# Designing a minibinder for a gammaproteobacterial sulfotransferase family protein

Target sequence: MIALIHIKKTAGKTLKHIMRCAYGAAHCDVKRWADDADVFSAADLKRLKRINPWLASIAGHSVRSTSDIDQGVADLRFYTFLRDPIKRAVSQYQYSVAQSRCREGAFDQWIARDSYRNVQTTTIAGVADAHAAIAEIESRIAFVGLMERFDESLALMQDALELPLFTPLTRRVNAAGDQRIRDALLADDAAMQAVHDANLEDQKVFDYVLREVYPRQQKAATRVSVGANGTASAGRATRQYNRRFFTNGLYRYAVYKPAVALWRGIG

Starting binder sequence: STLKDRILLAILNFLERQLAITKALIKNDKAASEDEVEDREDYIEFNLNSADVFPDIMGDPAPSLLDYVEELKAKYG

Predicted starting complex, target first:
Amino acid sequence: MIALIHIKKTAGKTLKHIMRCAYGAAHCDVKRWADDADVFSAADLKRLKRINPWLASIAGHSVRSTSDIDQGVADLRFYTFLRDPIKRAVSQYQYSVAQSRCREGAFDQWIARDSYRNVQTTTIAGVADAHAAIAEIESRIAFVGLMERFDESLALMQDALELPLFTPLTRRVNAAGDQRIRDALLADDAAMQAVHDANLEDQKVFDYVLREVYPRQQKAATRVSVGANGTASAGRATRQYNRRFFTNGLYRYAVYKPAVALWRGIG
Amino acid sequence: STLKDRILLAILNFLERQLAITKALIKNDKAASEDEVEDREDYIEFNLNSADVFPDIMGDPAPSLLDYVEELKAKYG
Repeated sequence: MIALIHIKKTAGKTLKHIMRCAYGAAHCDVKRWADDADVFSAADLKRLKRINPWLASIAGHSVRSTSDIDQGVADLRFYTFLRDPIKRAVSQYQYSVAQSRCREGAFDQWIARDSYRNVQTTTIAGVADAHAAIAEIESRIAFVGLMERFDESLALMQDALELPLFTPLTRRVNAAGDQRIRDALLADDAAMQAVHDANLEDQKVFDYVLREVYPRQQKAATRVSVGANGTASAGRATRQYNRRFFTNGLYRYAVYKPAVALWRGIG
Repeated sequence: STLKDRILLAILNFLERQLAITKALIKNDKAASEDEVEDREDYIEFNLNSADVFPDIMGDPAPSLLDYVEELKAKYG
């Protein structure tokens, strides 16, 4: 079974769509079942496996290699995707403003909050310490992808984790992007310095992965693979992926979400 | 075939309900937690993408999920 440690603003929507298409109902985007819990636990995984005995893939923001989740599964492999720390933080600010979680012009208050600082490091290690995050990557994370090298990362991941063959499908995103907020931040040198200073540990982790981990994964690849375009039958592959996406969604909204809601209601 | 038709109609009624809920969520723009916002976005994206790709899944030239639901309701009531 594989488990995505889903870092916010690291190609999460695209990667979720790919995994839903690749695994169908055997993929679950998870949250902790108890609202007051910090992470998705081994107990939560046991509950999920009762309603999904074919479970092969999970993903979520509360999935952690630092948790007890591997106590319930003999062959659990973690993976994650990183992004350039500055680009990731800027994207998160724009999203916060667009969702009315931060008023326009409140950037200084936003970047001062710990939850928006060194997000990749704290997601990996549970603390804002790059050495702890690097140690976690080397000991417990089977694959680290890069958003900036997404197509290559998918090919390397498919080989490293022995995943089903998949072709990325571009989905229509119905939200029109307003770039005004991002462009205003990028033009503000003081704000960009504050973003840099808020992400020093993430920068150390990202640089380490670029220098040590990602090249090692490229060298370990058992096949030559650049881009996910090895298959010629796009129309048939597209229909199979759409069926799996649809089956994933039917299961999610008819079974998974009602089961979690029922379990929470009975305590 | 009666069982097959009943199962198909149950699935299509479920999907019609999901699209109606999706339309209501798009109209309601209240601030919420990041997790609630992401869940709403995932739900909206699932139902909109399912409506767009449903004819391809079935291999049917039907133009949309909603049109196909109405067609089957007229046929099987």

Every structure and binding outcome described here was computed, not measured.

## 1. Design with A20->E and D39->E

The binder mutations A20->E and D39->E together ranked higher than the starting sequence. Position 20, in helix 1, had no lasting target contact either way. In helix 2, D39 had formed salt bridges with target K31 and K257, whereas E39 paired with R252 and K257 and also lay against K257. Glutamate's extra methylene may have carried the charge to a better spot in this basic patch, although A20->E could also have contributed. Binder F14 and L15 lost their contacts with target L250 and F246, respectively. This design became the running best.

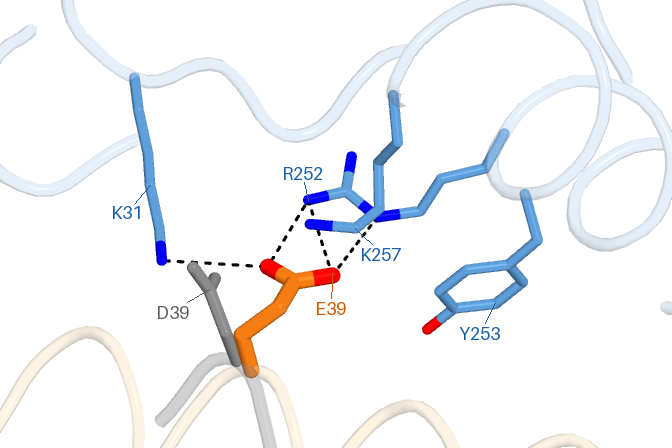
D39->E near target K31, R252, Y253 and K257, with the old side chain gray, the new one orange and target residues blue. The close-ups each come from a single predicted structure, whose polar contacts are dashed; only those that persist from model to model count as bonds in the text.

## 2. Design with I57->K and L65->N

I57->K with L65->N was predicted to be highly damaging, and no reliable binding mode emerged. I57, in helix 2, had rested against target N242, R243 and F246, with its backbone hydrogen-bonded to R243. Lysine probably suited neither the aromatic ring nor the neighboring positive charge. L65 had made no persistent target contact, but a polar replacement in helix 3 may have weakened the binder's fold.

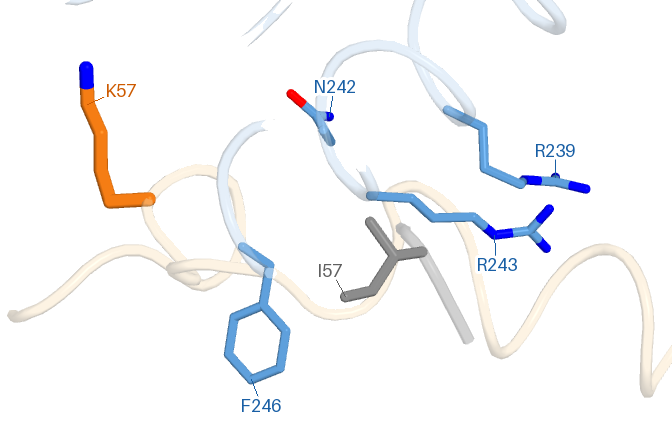
I57->K overlaid on the earlier pose, with target R239, N242, R243 and F246.

## 3. Design with S33->G and E45->K

Combining S33->G and E45->K gave a far poorer predicted binder, which could not be placed with confidence. The backbone of loop residue S33 had hydrogen-bonded to target R101, and E45 in helix 2 had formed a salt bridge with target K13. Reversing that charge plausibly turned attraction into repulsion, while glycine may have loosened the loop.

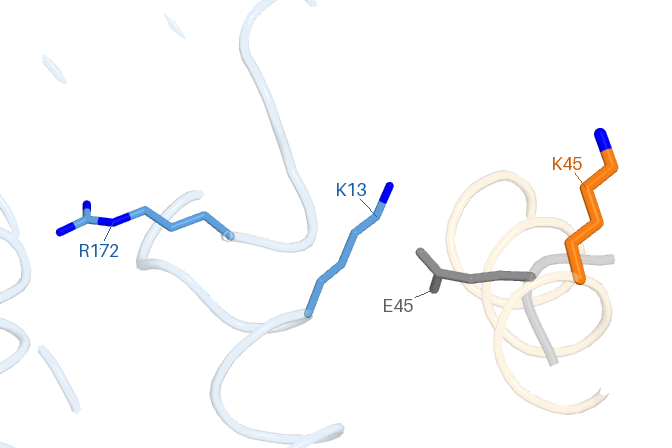
E45->K with target K13 and R172.

## 4. Design with E39->T and D56->N

The design carrying E39->T and D56->N ranked much lower, and its placement was uncertain. Threonine was too short and uncharged to reproduce the salt bridges from E39 to target R252 and K257. D56, late in helix 2, had hydrogen-bonded to target N242 and, through its backbone, to R239. Asparagine kept its shape but not its charge. Both mutations removed an acid facing basic residues, a likely shared cost.

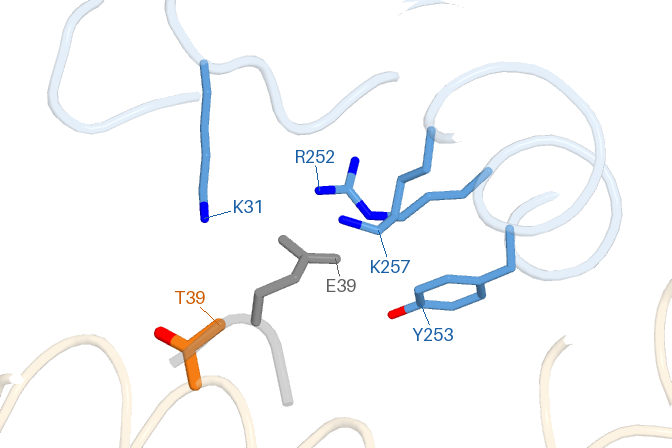
E39->T overlaid on the earlier pose, with target K31, R252, Y253 and K257.

## 5. Design with D35->Y and V53->R

With D35->Y and V53->R, the binder underperformed severely in silico and had no dependable pose. Both positions lay in helix 2, where the D35 backbone had hydrogen-bonded to target K31 and V53 had nestled against target N242. Either larger side chain may have crowded the interface, and the pair again made the binder less negative.

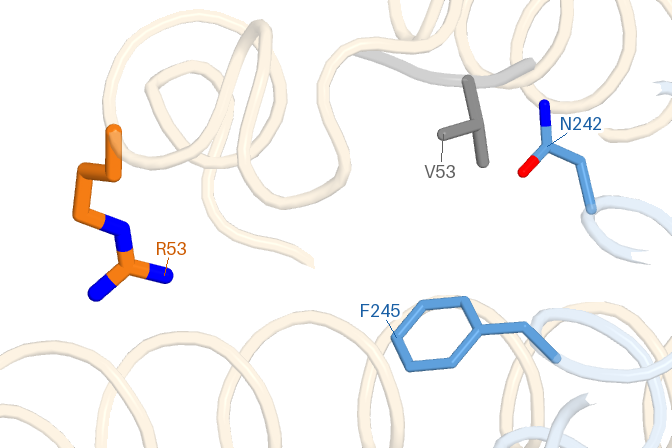
V53->R overlaid on the earlier pose, with target N242 and F245.

## 6. Design with E39->K and S50->R

E39->K plus S50->R was predicted to destabilize the complex greatly, leaving its geometry unresolved. Lysine put a positive charge where E39 had engaged target R252 and K257, presumably causing repulsion. S50 in helix 2 had sat against target F246, where there may have been little room for arginine.

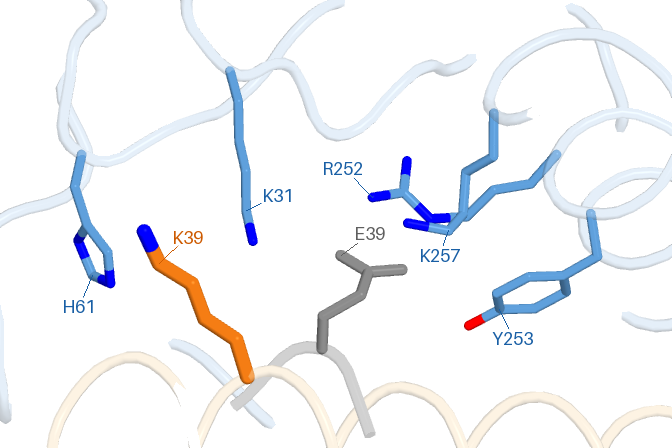
E39->K overlaid on the earlier pose, with target K31, H61, R252, Y253 and K257.

## 7. Design with D42->E and F46->S

A steep fall in rank followed D42->E and F46->S, with no trustworthy model of the complex. F46, midway along helix 2, had fitted against target F245, F246, G249 and Y253, a largely aromatic surface that serine could hardly cover. D42 had formed a salt bridge with target K16. Glutamate preserved the charge, though its added length may also have mattered.

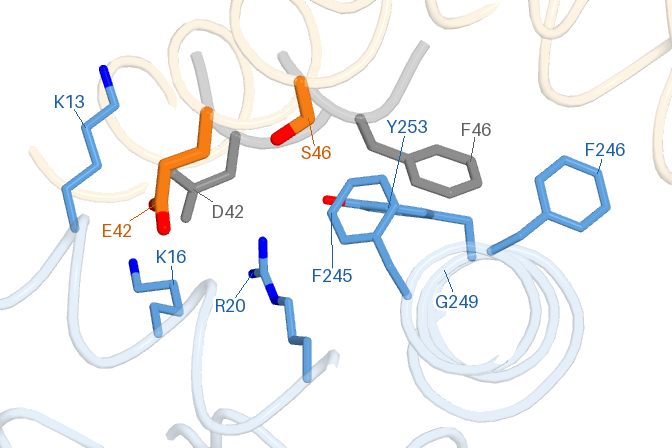
F46->S and D42->E overlaid on the earlier pose, with target K13, K16, R20, F245, F246, G249 and Y253.

## 8. Design with E39->R and F46->L

Pairing E39->R with F46->L produced a much poorer predicted binder without a well-defined pose. Arginine, like lysine, would be expected to repel target R252 and K257. Leucine kept position 46 hydrophobic but lacked the flat ring that had met the target's aromatic residues. The charge reversal made its own effect impossible to judge.

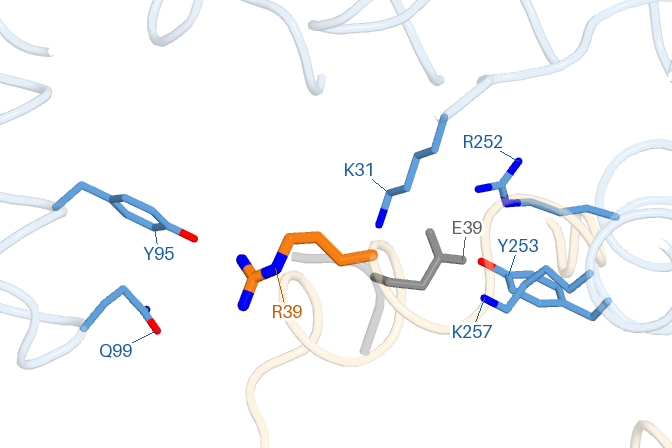
E39->R overlaid on the earlier pose, with target K31, Y95, Q99, R252, Y253 and K257.

## 9. Design with A32->P and G59->A

The loop mutations A32->P and G59->A were predicted to be very damaging, and the binder found no convincing position. The A32 backbone had hydrogen-bonded to target R101, while G59 had only grazed target R239. Proline restricts the backbone, and alanine disfavors some turns open to glycine, so altered loop shapes are a possible explanation.

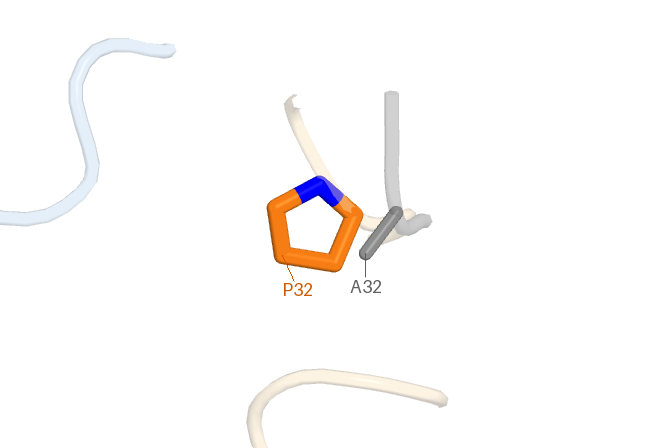
A32->P, with no target residue close enough to be drawn.

## 10. Design with V37->D and Y43->K

V37->D together with Y43->K ranked far below the running best, with no credible bound arrangement. In helix 2, V37 had leaned on target Q99, and Y43 had lain against target Y253 while hydrogen-bonding to it through the backbone. Losing this aromatic pairing or the valine's nonpolar contact may have outweighed any benefit from the new acid.

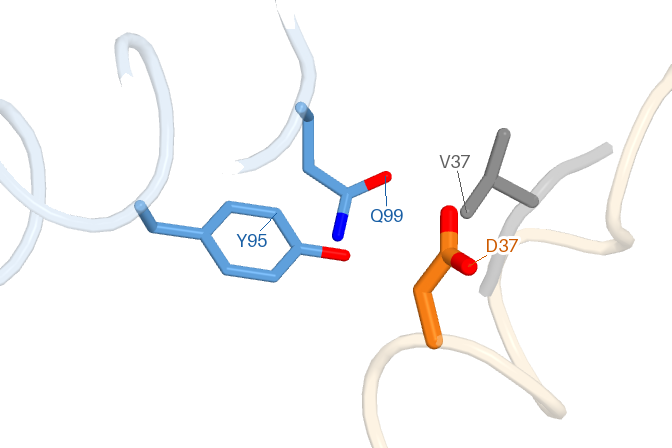
V37->D overlaid on the earlier pose, with target Y95 and Q99.

## 11. Design with L15->Y, E34->W and D56->Q

The combination of L15->Y, E34->W and D56->Q underperformed in silico. In helix 1, L15 had touched target Y253, whereas Y15 lay against F246 and L250 and hydrogen-bonded to their backbone. Early in helix 2, W34 kept the contact with target R101 and added Y95 and S96, but gave up the salt bridge to K8. Q56 retained the hydrogen bond to target N242 but lost R239.

Elsewhere, binder D35 gained a salt bridge with target R32, and binder F46 lost contact with target F246. The new contacts apparently did not repay these losses, which included two negative charges.

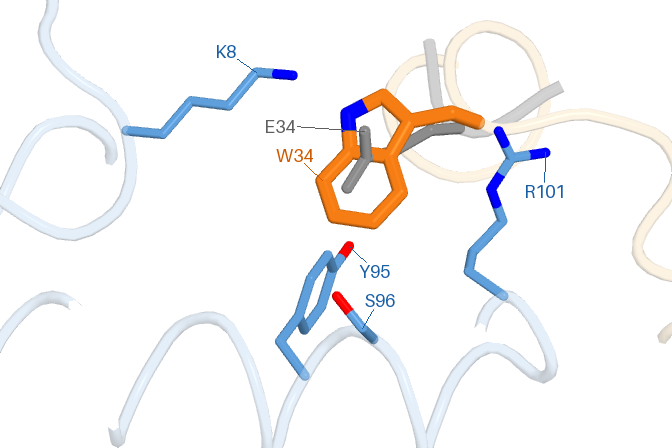
E34->W with target K8, Y95, S96 and R101.

## 12. Design with E34->D and A62->D

With E34->D and A62->D, the design ranked far higher. E34 had formed a salt bridge with target K8 and merely rested against R101, but the shorter D34 formed salt bridges with both. Loop position 62 had no regular target contact before or after, though its new charge may have helped at a distance.

The pose also shifted. The backbone of binder K30 gained a hydrogen bond to target R101, and binder E45 left target K13 to hydrogen-bond with H17 and touch F245. Binder E41 lost its hydrogen bond to target Q99, and binder F46 moved off target F245. Better charge pairing at position 34 was a plausible cause of the gain, but was not isolated. Both mutations joined the running best.

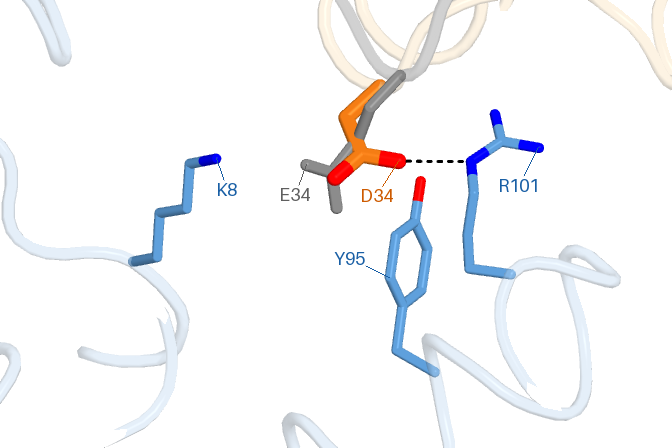
E34->D with target K8, Y95 and R101.

## 13. Design with E45->D, A51->M and P55->A

E45->D, A51->M and P55->A, all in helix 2, were jointly predicted to be advantageous. D45 lost the hydrogen bond to target H17 and only brushed F245, while positions 51 and 55 stayed without consistent target contacts. Binder N49 settled against target N242 but lost a hydrogen bond to the F246 backbone, and binder F46 left target L250.

These contacts did not explain the improvement. Replacing a helical proline with alanine may have steadied the helix. All three mutations were carried into the running best.

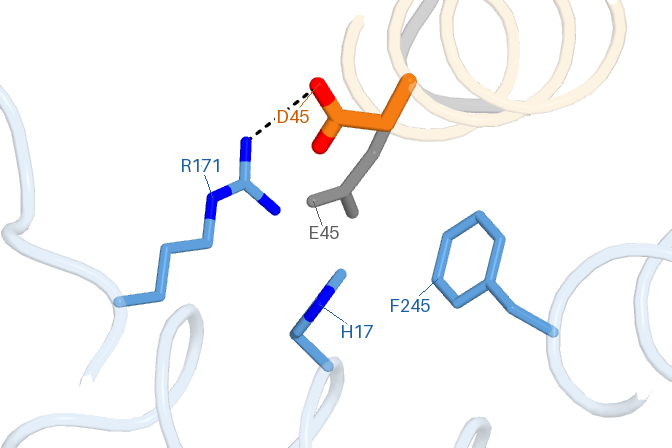
E45->D with target H17, R171 and F245.

## 14. Design with S33->Q, D42->E and F46->Y

Introducing S33->Q, D42->E and F46->Y made a far poorer predicted binder. Q33 lost serine's faint contact with target R101. E42 kept the salt bridge to target K16 but exchanged R20 for R252. Y46 still met target G249 and Y253, adding a hydrogen bond to the G249 backbone, but traded target F246 for F245.

In the shifted pose, binder E41 gained hydrogen bonds to target Y95 and Q99. However, hydrogen bonds from binder A32, Y43 and N49 to target R101, Y253 and N242, respectively, disappeared. The longer side chains may have pushed the helix out of its preferred fit.

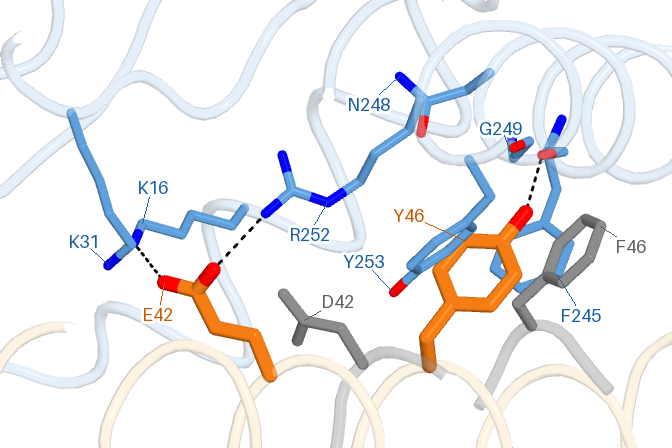
F46->Y and D42->E with target K16, K31, F245, N248, G249, R252 and Y253.

## 15. Design with E39->N and N49->D

E39->N with N49->D was predicted to destabilize the complex substantially. N39 offered only hydrogen bonds to target K31 and K257, where E39 had by now formed salt bridges with both and with R252. In helix 2, N49 had hydrogen-bonded to the target N242 backbone, which aspartate, lacking a side-chain donor, could not reproduce. D49 bonded to target H17 instead and stayed against F245.

The pose moved, and although binder D42 gained a salt bridge with target R252, binder F46 again lost target F246. Net charge was unchanged, suggesting that the placement of the acids mattered.

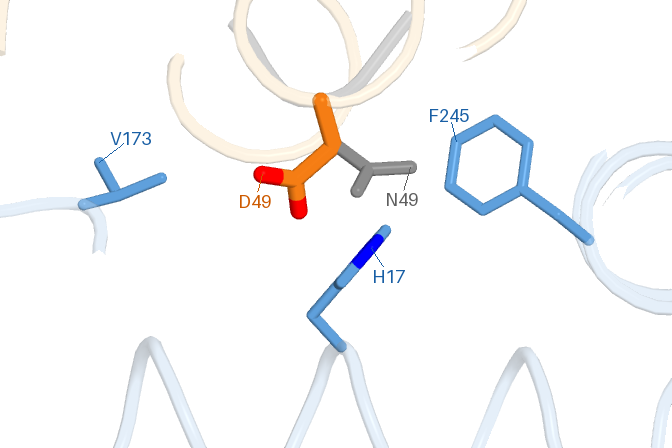
N49->D with target H17, V173 and F245, with the old binder overlaid on the new pose.

## What this target wants from a binder

Design 13 was the best overall, ranking far above the start with a confidently predicted interface. It carried A20->E, E34->D, D39->E, E45->D, A51->M, P55->A and A62->D.

Final binder sequence: STLKDRILLAILNFLERQLEITKALIKNDKAASDDEVEEREDYIDFNLNSMDVFADIMGDPDPSLLDYVEELKAKYG

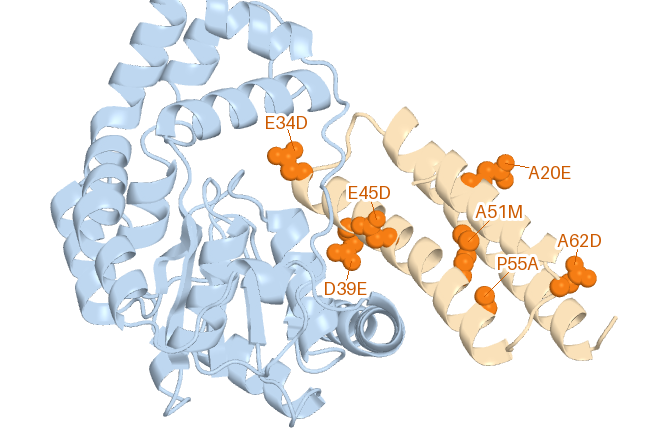
The final complex, with the target pale blue, the binder pale orange and side chains that differ from the start as orange spheres.

The predictions favor an interface carried by helix 2, with acids matched to the target's basic residues. Binder D34 paired with target R101, binder E39 with target K31, R252 and K257, and binder E41 with target K13. Binder D42 engaged target K16 and R20, and binder D56 engaged target R243. Length appeared to matter too, with glutamate preferred at 39 and aspartate at 34 and 42.

The models also favor aromatic and compact residues against the target's aromatic helix. Binder F46 covered target F246, G249 and Y253, binder Y43 met target Y253, and binder S50, V53 and F54 gathered around target F246. Binder N49 supplied a hydrogen bond to the target N242 backbone, while the backbones of binder A32 and D35 bonded to target R101 and K31.

The predictions argue against adding lysine or arginine to this face, neutralizing its acids, replacing F46 or constraining the flanking loops. Because every design combined mutations, these preferences remain inferences, best supported where a pattern recurred, as at binder positions 39 and 46.